# Tuning a minibinder against a HicB family protein

The starting design is a 93-residue minibinder that sits against a HicB family protein from Cyanophyceae. Its fourth helix lies across the target's sheet, and its second strand pairs with that sheet's edge, beside a target helix. All structures and binding changes here come from a computational assessment of predicted interfaces, not from measurement.

Target sequence: MKYKGYEAVIQFDPEDRIFFGRVVGTQDVIAFDGQTVDELEASFHNVIEDYLADCQRMGKDPDKPCSGRFNLRISPELHRQAVIRAQVDGVSLNTWVETAISTHLHHK

Starting binder: LREEFARIFREARALAERVGFSGVILALADDPSVPPELRRRLRELQEEIASLRRAYGLSDERLARESLAAAREVGAGRVAVPLPDGQRLFPAR

The two are predicted to dock like this:
């Protein structure tokens, strides 16, 4: 479920008998619920609009959804090894890291 | 746990209404147009939520679920909960 660049994952909450949604890729916890798909979608749009309005009122930059860009801080030794392996594999460091992340995410 | 969140949210809602807002808006503790004693009480309620998170070991997901349930019980449509350490909780109505 996507709205204004934010993406949410949905699950059913059996204790409260309601659909629960949470925005992914944000440090702030942005959550919503609804008893029907239509209510859930409306609630998602409302929480995003309320979040953006609150950030503007407080003068804070809203958390952005995952853009594919992030800063990485790793040990100098690990950094050097990654650079060497990317060169050996004939790919950019970015490509090598993306492949490593993809491989790890698909690992059983 | 549910009862404790409901009490906090009822008080936060009442305080927000005194300054013309509807809902549970603990972020008003940072609004300089809000009287200082109300801002102080709102910060105390924020800390009570943080204490509940620590005492029960609540994950972000569980914290959000309890907050949504409390918002429904008190009839709040808008909820904004800043936490210590800069994380913020935004459950919808």
């Amino acid at each position: 479920m996507k709205y204004k660049g934010y993406e949410a994952v949905i699950q059913f909450d059996p204790e409260d008998r309601i659909f629960f949604g949470r925005v992914v890729g944000t440090q702030d916890v942005i959550a919503f619920d609804g008893q029907t798909v239509d209510e859930l979608e409306a609630s998602f749009h409302n929480v995003i609009e309320d979040y953006l309005a609150d950030c503007q009122r407080m003068g804070k930059d809203p958390d952005k959804p995952c853009s594919g860009r992030f800063n990485l801080r790793i040990s100098p030794e690990l950094h050097r090894q990654a650079v060497i392996r990317a060169q050996v594999d004939g790919v950019s460091l970015n490509t090598w890291v993306e492949t490593a992340i993809s491989t790890h995410l698909h690992h059983k | 746990l549910r009862e404790e969140f409901a009490r906090i949210f009822r008080e936060a809602r009442a305080l927000a209404e005194r300054v013309g807002f509807s809902g549970v808006i603990l972020a008003l503790a940072d609004d300089p147009s809000v009287p200082p004693e109300l801002r102080r009480r709102l910060r105390e309620l924020q800390e009570e939520i943080a204490s509940l998170r620590r005492a029960y070991g609540l994950s972000d997901e569980r914290l959000a679920r309890e907050s949504l349930a409390a918002a429904r019980e008190v009839g709040a449509g808008r909820v904004a909960v800043p936490l210590p350490d800069g994380q913020r909780l935004f459950p919808a109505r």

## 1. A27S, V74I and G77A

Q: Binder Ala27, in the second helix, grazes target Asp54 and Met58, while binder Val74 and Gly77 make no steady contact. True or false: A27S, V74I and G77A together would outperform the start.

A: True, predicted binding improves, and this candidate becomes the current lead. Ser27 hydrogen-bonds to target Asp54 and Arg57 and rests against Met58. Ala77 brushes target Asp50, and Ile74 stays off the interface. A hydroxyl plausibly suits this charged patch, but no single edit can take the credit.

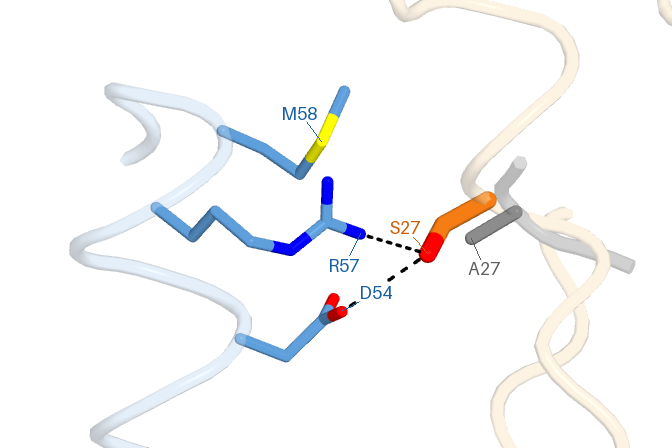
A27S beside target Asp54, Arg57 and Met58, with the old side chain gray, the new one orange and target residues blue. Dashes in these pictures mark polar contacts in a single prediction; only those that persist from model to model count as bonds in the text.

## 2. R2A, D60N and A80V

Q: Binder Arg2 and Asp60, both in helices, form salt bridges with target Asp16 and Arg22 respectively, and binder Ala80 skims target Asp54. What happens to binding with R2A, D60N and A80V?

A: It is predicted to fall. Both bridges vanish, though Asn60 retains a contact with target Val29 and Val80 still skims target Asp54. Lost charge pairing is the likely cost.

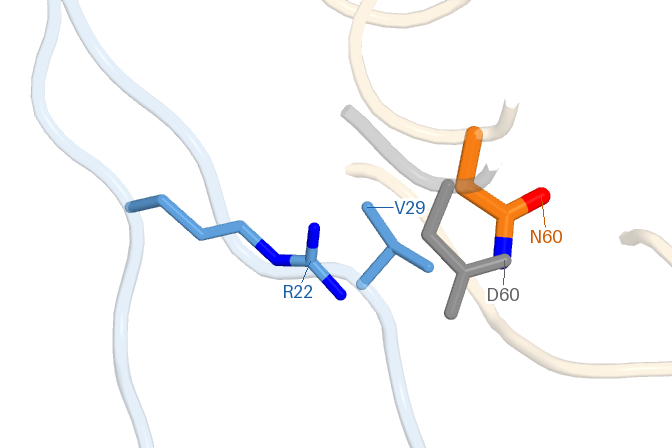
D60N with target Arg22 and Val29.

## 3. R72N

Q: Binder Arg72, in the fourth helix, bridges to target Asp16 and Asp33 and leans on Ile18. Does R72N enhance binding?

A: No, it sharply reduces modelled binding. Asn72 manages only a hydrogen bond to target Asp33. A short, neutral amide probably cannot replace a long cation between acidic side chains.

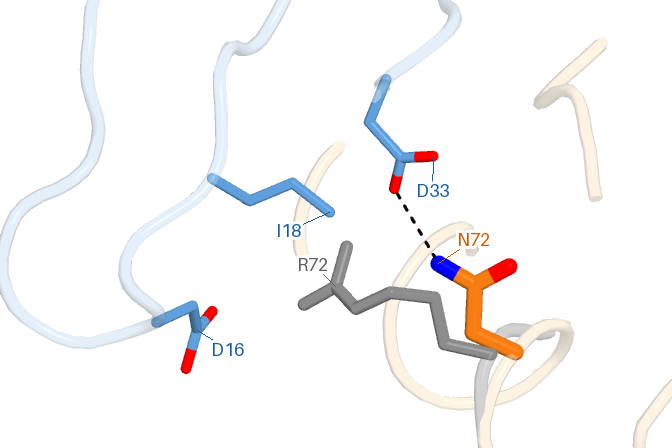
R72N with target Asp16, Ile18 and Asp33.

## 4. L89S

Q: Binder Leu89, in the pairing strand, rests against target Val29. If L89S were made, would binding suffer?

A: Yes, predicted binding suffers badly. No reliable bound arrangement emerges, so the new contacts are unknown. Serine may remove hydrophobic support that holds the strand in place.

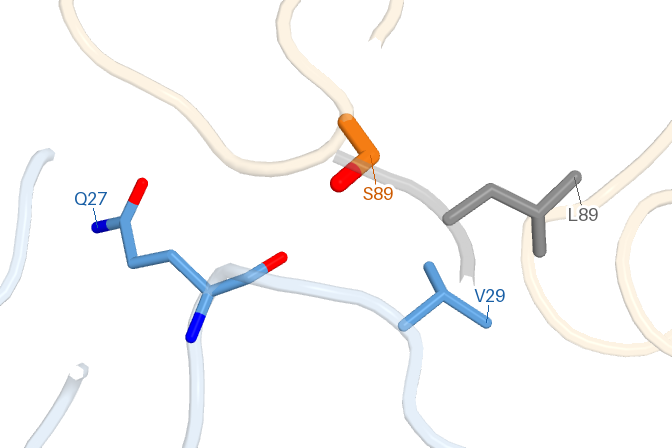
L89S laid onto the earlier design's pose, with target Gln27 and Val29.

## 5. S67M

Q: Binder Ser67, in the fourth helix, has no lasting contact with the target. Is S67M beneficial, detrimental or neutral?

A: Beneficial in the prediction, so it joins the current lead. Met67 also stays off the target. Elsewhere, binder Arg78 gains a salt bridge to target Asp50 and binder Phe90 meets target Asp28, while some other contacts lapse. Methionine may improve the binder's internal packing, but the contacts do not settle the cause.

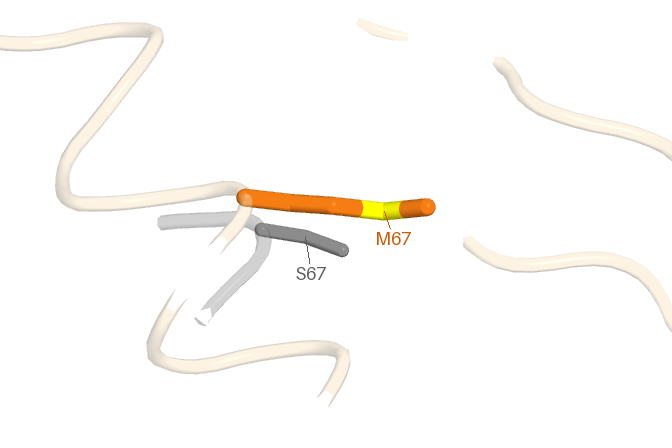
S67M, with no target residue near enough to draw.

## 6. R88N

Q: Binder Arg88 pairs its backbone with target Val29 and forms a salt bridge with target Asp28, close to the target's like-charged Lys60. True or false: R88N would boost affinity.

A: False; computed affinity drops steeply. The binder shifts, and Asn88 merely grazes target Asn71. Arginine's reach and charge seem to anchor this end of the strand despite the nearby lysine.

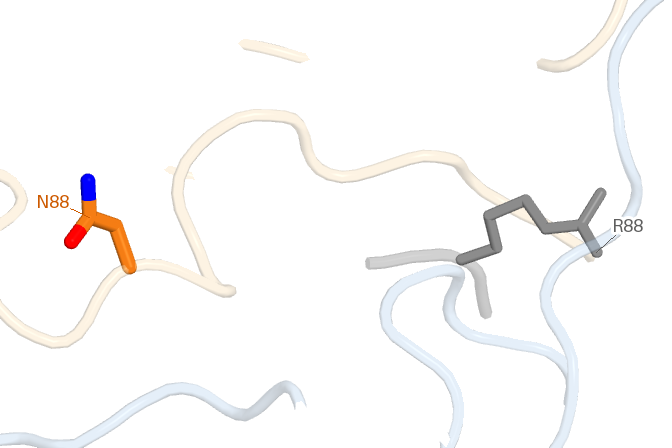
R88N with the old binder laid onto the new pose and no target residue near enough to draw.

## 7. R2L, D30T and R72N

Q: Binder Arg2 bridges to target Asp16, binder Asp30 touches target Met58, and binder Arg72 bridges to target Asp16 and Asp33. True or false: R2L, D30T and R72N would outperform the current lead.

A: False, this candidate is predicted to underperform. Leu2 loses contact, Thr30 only brushes target Met58, and Asn72 keeps just a hydrogen bond to target Asp33. Removing positive charge probably hurts again, though the contacts do not explain why the drop is milder than for R72N alone.

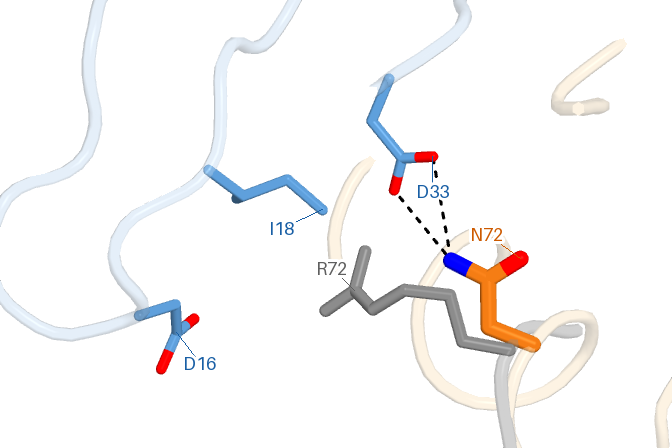
R72N with target Asp16, Ile18 and Asp33.

## 8. R78A

Q: Binder Arg78, in the first strand, lies against target Asp50 in a salt bridge. What happens to binding with R78A?

A: It is expected to fall a long way. Ala78 makes no steady contact, suggesting that this charge pair is an important hold on the target's helix.

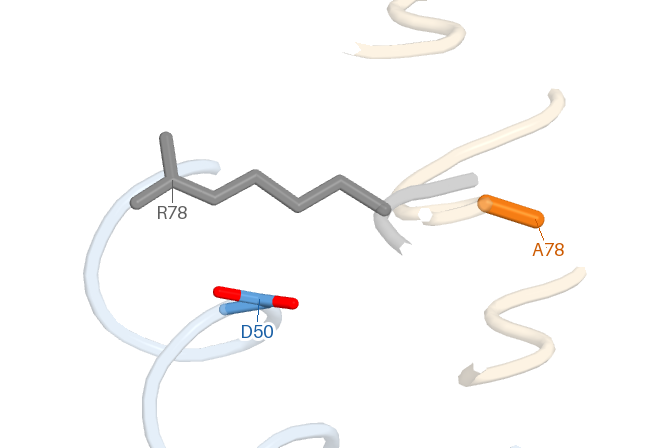
R78A with target Asp50.

## 9. R62H, R88A and R93N

Q: Binder Arg62, Arg88 and Arg93 form salt bridges with target Glu15, Asp28 and Asp33 respectively. Does combining R62H, R88A and R93N enhance binding?

A: No, predicted binding is greatly reduced, and the binder cannot be placed with confidence. Losing Arg88 may be enough, given candidate 6, but the other edits could contribute.

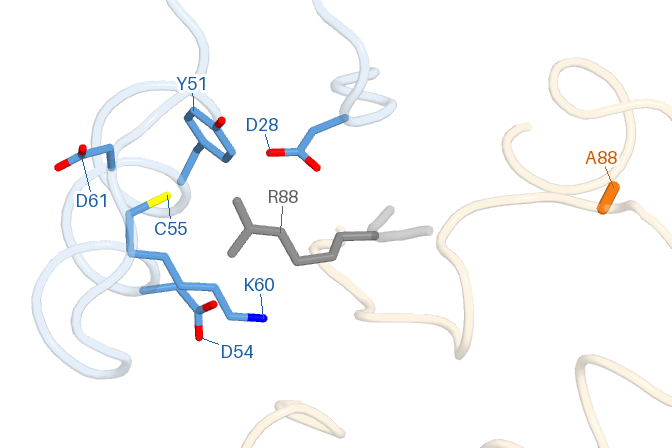
R88A laid onto the earlier design's pose, with target Asp28, Tyr51, Asp54, Cys55, Lys60 and Asp61.

## 10. F90L

Q: Binder Phe90 pairs its backbone with target Val29 and Ala31 and nestles against target Asp28, Tyr51 and Asp54. Would binding suffer with F90L?

A: Yes, modelled binding suffers severely. The binder moves, Leu90 has no steady contact, and binder Arg88 loses its bonds to target Asp28 and Val29. Leucine is hydrophobic too, so the ring's size and flat shape probably matter.

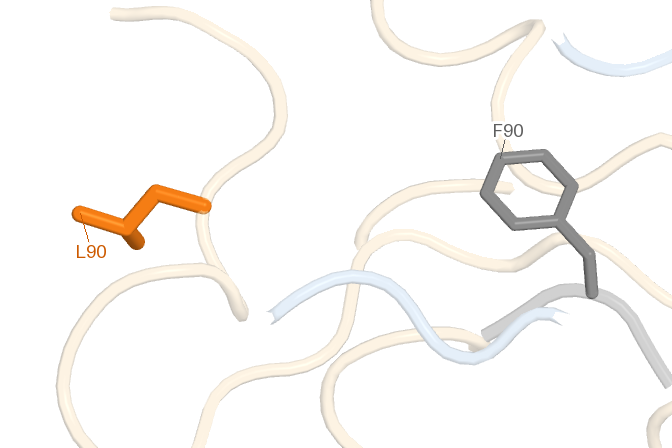
F90L with the old binder laid onto the new pose and no target residue near enough to draw.

## 11. F90Y

Q: F90Y adds a hydroxyl to that same binder ring, beside target Tyr51 and Asp54. Which label fits: beneficial, detrimental or neutral?

A: Detrimental, by prediction. Tyr90 keeps the backbone pairing, touches target Ile30 and Tyr51, and hydrogen-bonds to Asp54. However, binder Arg78 and Arg88 lose their salt bridges, which may cost more than the new bond repays.

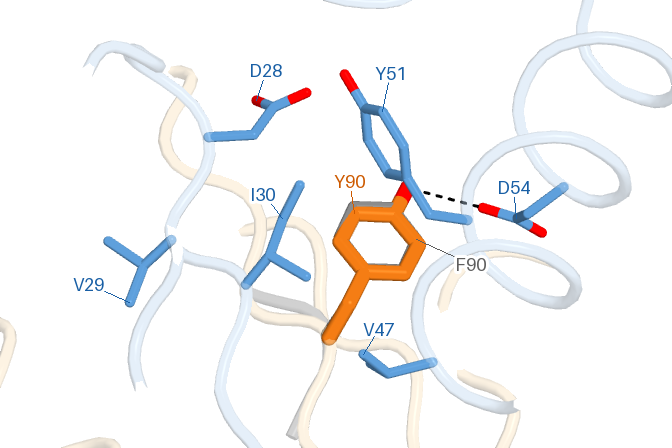
F90Y with target Asp28, Val29, Ile30, Val47, Tyr51 and Asp54.

## 12. D30K

Q: Binder Asp30, in the second helix, sits against target Met58. True or false: D30K would raise affinity.

A: False; predicted affinity goes down. Lys30 makes no steady contact, binder Arg72 loses its bridge to target Asp16, and binder Arg78 comes near the like-charged target Arg57. Extra positive charge may be unwelcome near that target arginine.

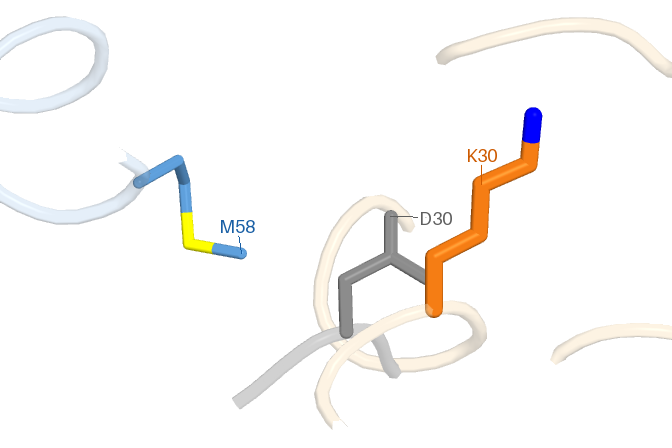
D30K with target Met58.

## 13. P91A

Q: Binder Pro91, in the pairing strand, lightly touches target Ala31. True or false: P91A would outperform the current lead.

A: True, it is predicted to bind better, and the edit is carried forward. Ala91 only brushes target Ala31 and Val47, but binder Ala92 gains a backbone hydrogen bond with target Asp33 and contact with Asn46. Proline restricts backbone shape, so replacing it probably lets the strand pair further.

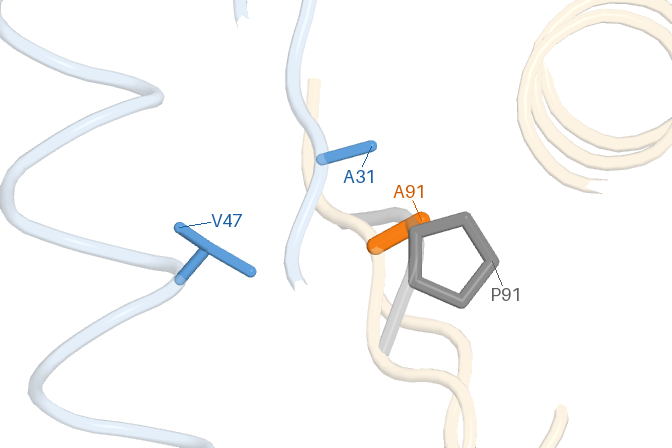
P91A with target Ala31 and Val47.

## 14. D31W, A64F and F90A

Q: Binder Asp31 grazes target Arg57 and Met58 from a loop, binder Ala64 meets target Phe20, and binder Phe90 lies against target Tyr51 and Asp54. What happens to binding with D31W, A64F and F90A?

A: It falls heavily in the prediction. Trp31 settles against target Arg57 and Met58, while Phe64 meets target Arg22 and Val29, which binder Asp60 no longer holds. Ala90 keeps its backbone pairing and its contact with target Tyr51. Both the missing ring and the lost Asp60 salt bridge are plausible causes.

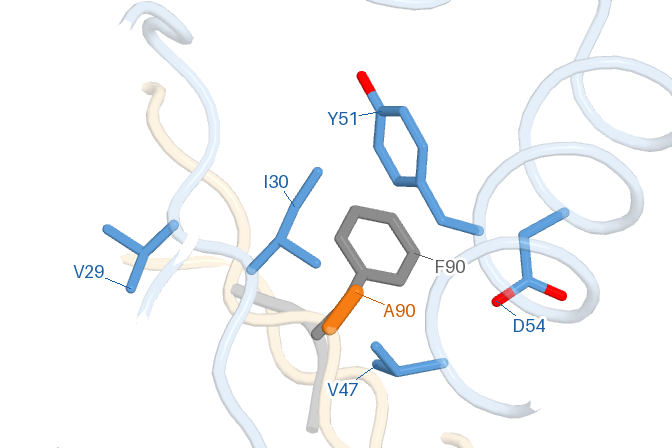
F90A with target Val29, Ile30, Val47, Tyr51 and Asp54.

## 15. S27Q

Q: Binder Ser27 hydrogen-bonds to target Asp54 and Arg57. Does S27Q enhance binding?

A: No, computed binding is about the same, so serine stays. Gln27 only skims those residues, while binder Gln87 and Arg88 gain polar contacts. Either these compensate, or serine's hydrogen bonds contribute little.

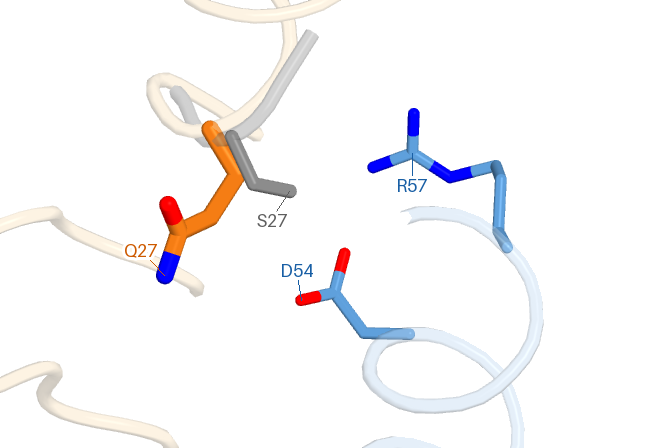
S27Q with target Asp54 and Arg57.

## 16. S27N, D60F and A92L

Q: Binder Ser27 bonds to target Asp54 and Arg57, binder Asp60 bridges to target Arg22, and binder Ala92 touches target Asn46 and Val47. Would binding suffer with S27N, D60F and A92L?

A: Yes, predicted binding suffers greatly. Asn27 bonds only to target Asp54, and Phe60 touches target Val29 without the salt bridge. Leu92 keeps alanine's contacts and adds target Ser43. The lost bridge is a suspect, as in candidates 2 and 14, though leucine's bulk could also matter.

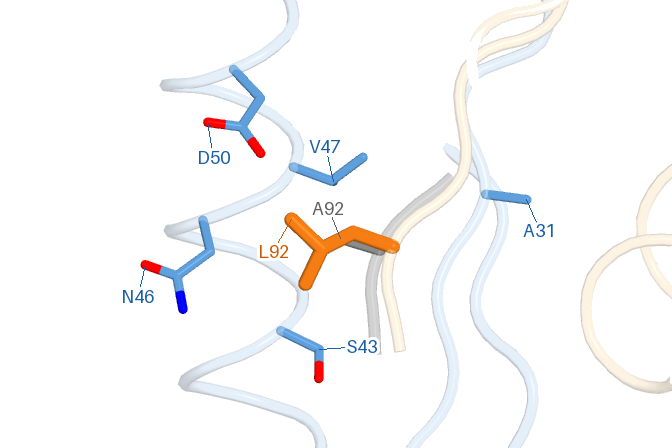
A92L with target Ala31, Ser43, Asn46, Val47 and Asp50.

## 17. I49L

Q: Binder Ile49, in the third helix, makes no steady contact with the target. Is I49L beneficial, detrimental or neutral?

A: About neutral in the prediction, so the current lead stands. Leu49 also stays off the interface, and a few polar contacts rearrange elsewhere. A similar hydrophobic side chain probably serves equally well here.

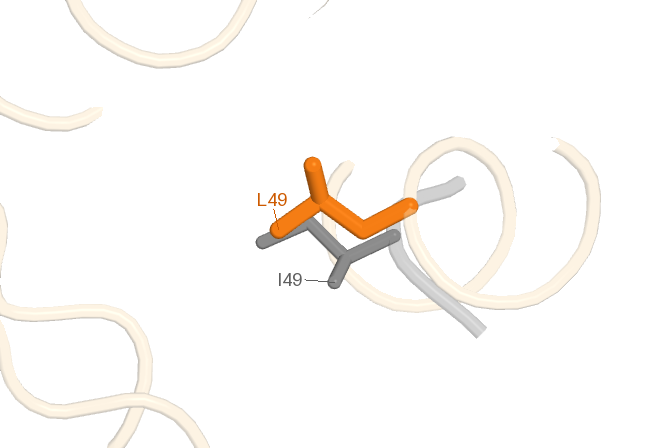
I49L, with no target residue near enough to draw.

## The resulting design

The best design is candidate 13, which carries A27S, S67M, V74I, G77A and P91A. It is predicted to bind far better than the start, with a confidently modelled interface.

Final binder: LREEFARIFREARALAERVGFSGVILSLADDPSVPPELRRRLRELQEEIASLRRAYGLSDERLAREMLAAAREIGAARVAVPLPDGQRLFAAR

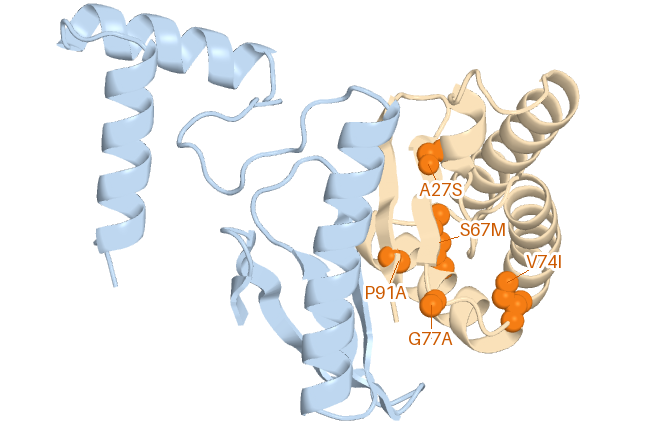
The final complex, with the target pale blue, the binder pale orange and side chains that differ from the start as orange spheres.

## What this target wants

The predictions favor a binder strand that pairs with target Val29, Ala31 and Asp33. It does best with hydrophobic leucine at 89, phenylalanine at 90 against target Tyr51, and alanine in place of proline at 91.

Around that strand, they favor long, positive side chains facing the target's acids: binder Arg72 for Asp16 and Asp33, binder Arg78 for Asp50, and binder Arg88 for Asp28. Binder Asp60 opposite target Arg22 also looks useful, although it is never edited alone. Binder Met67 helps without steady target contact, and position 27 accepts serine or glutamine.

The predictions disfavor trading those arginines for short, neutral residues, putting serine at binder position 89 or lysine at 30, and replacing Phe90, even with leucine or tyrosine.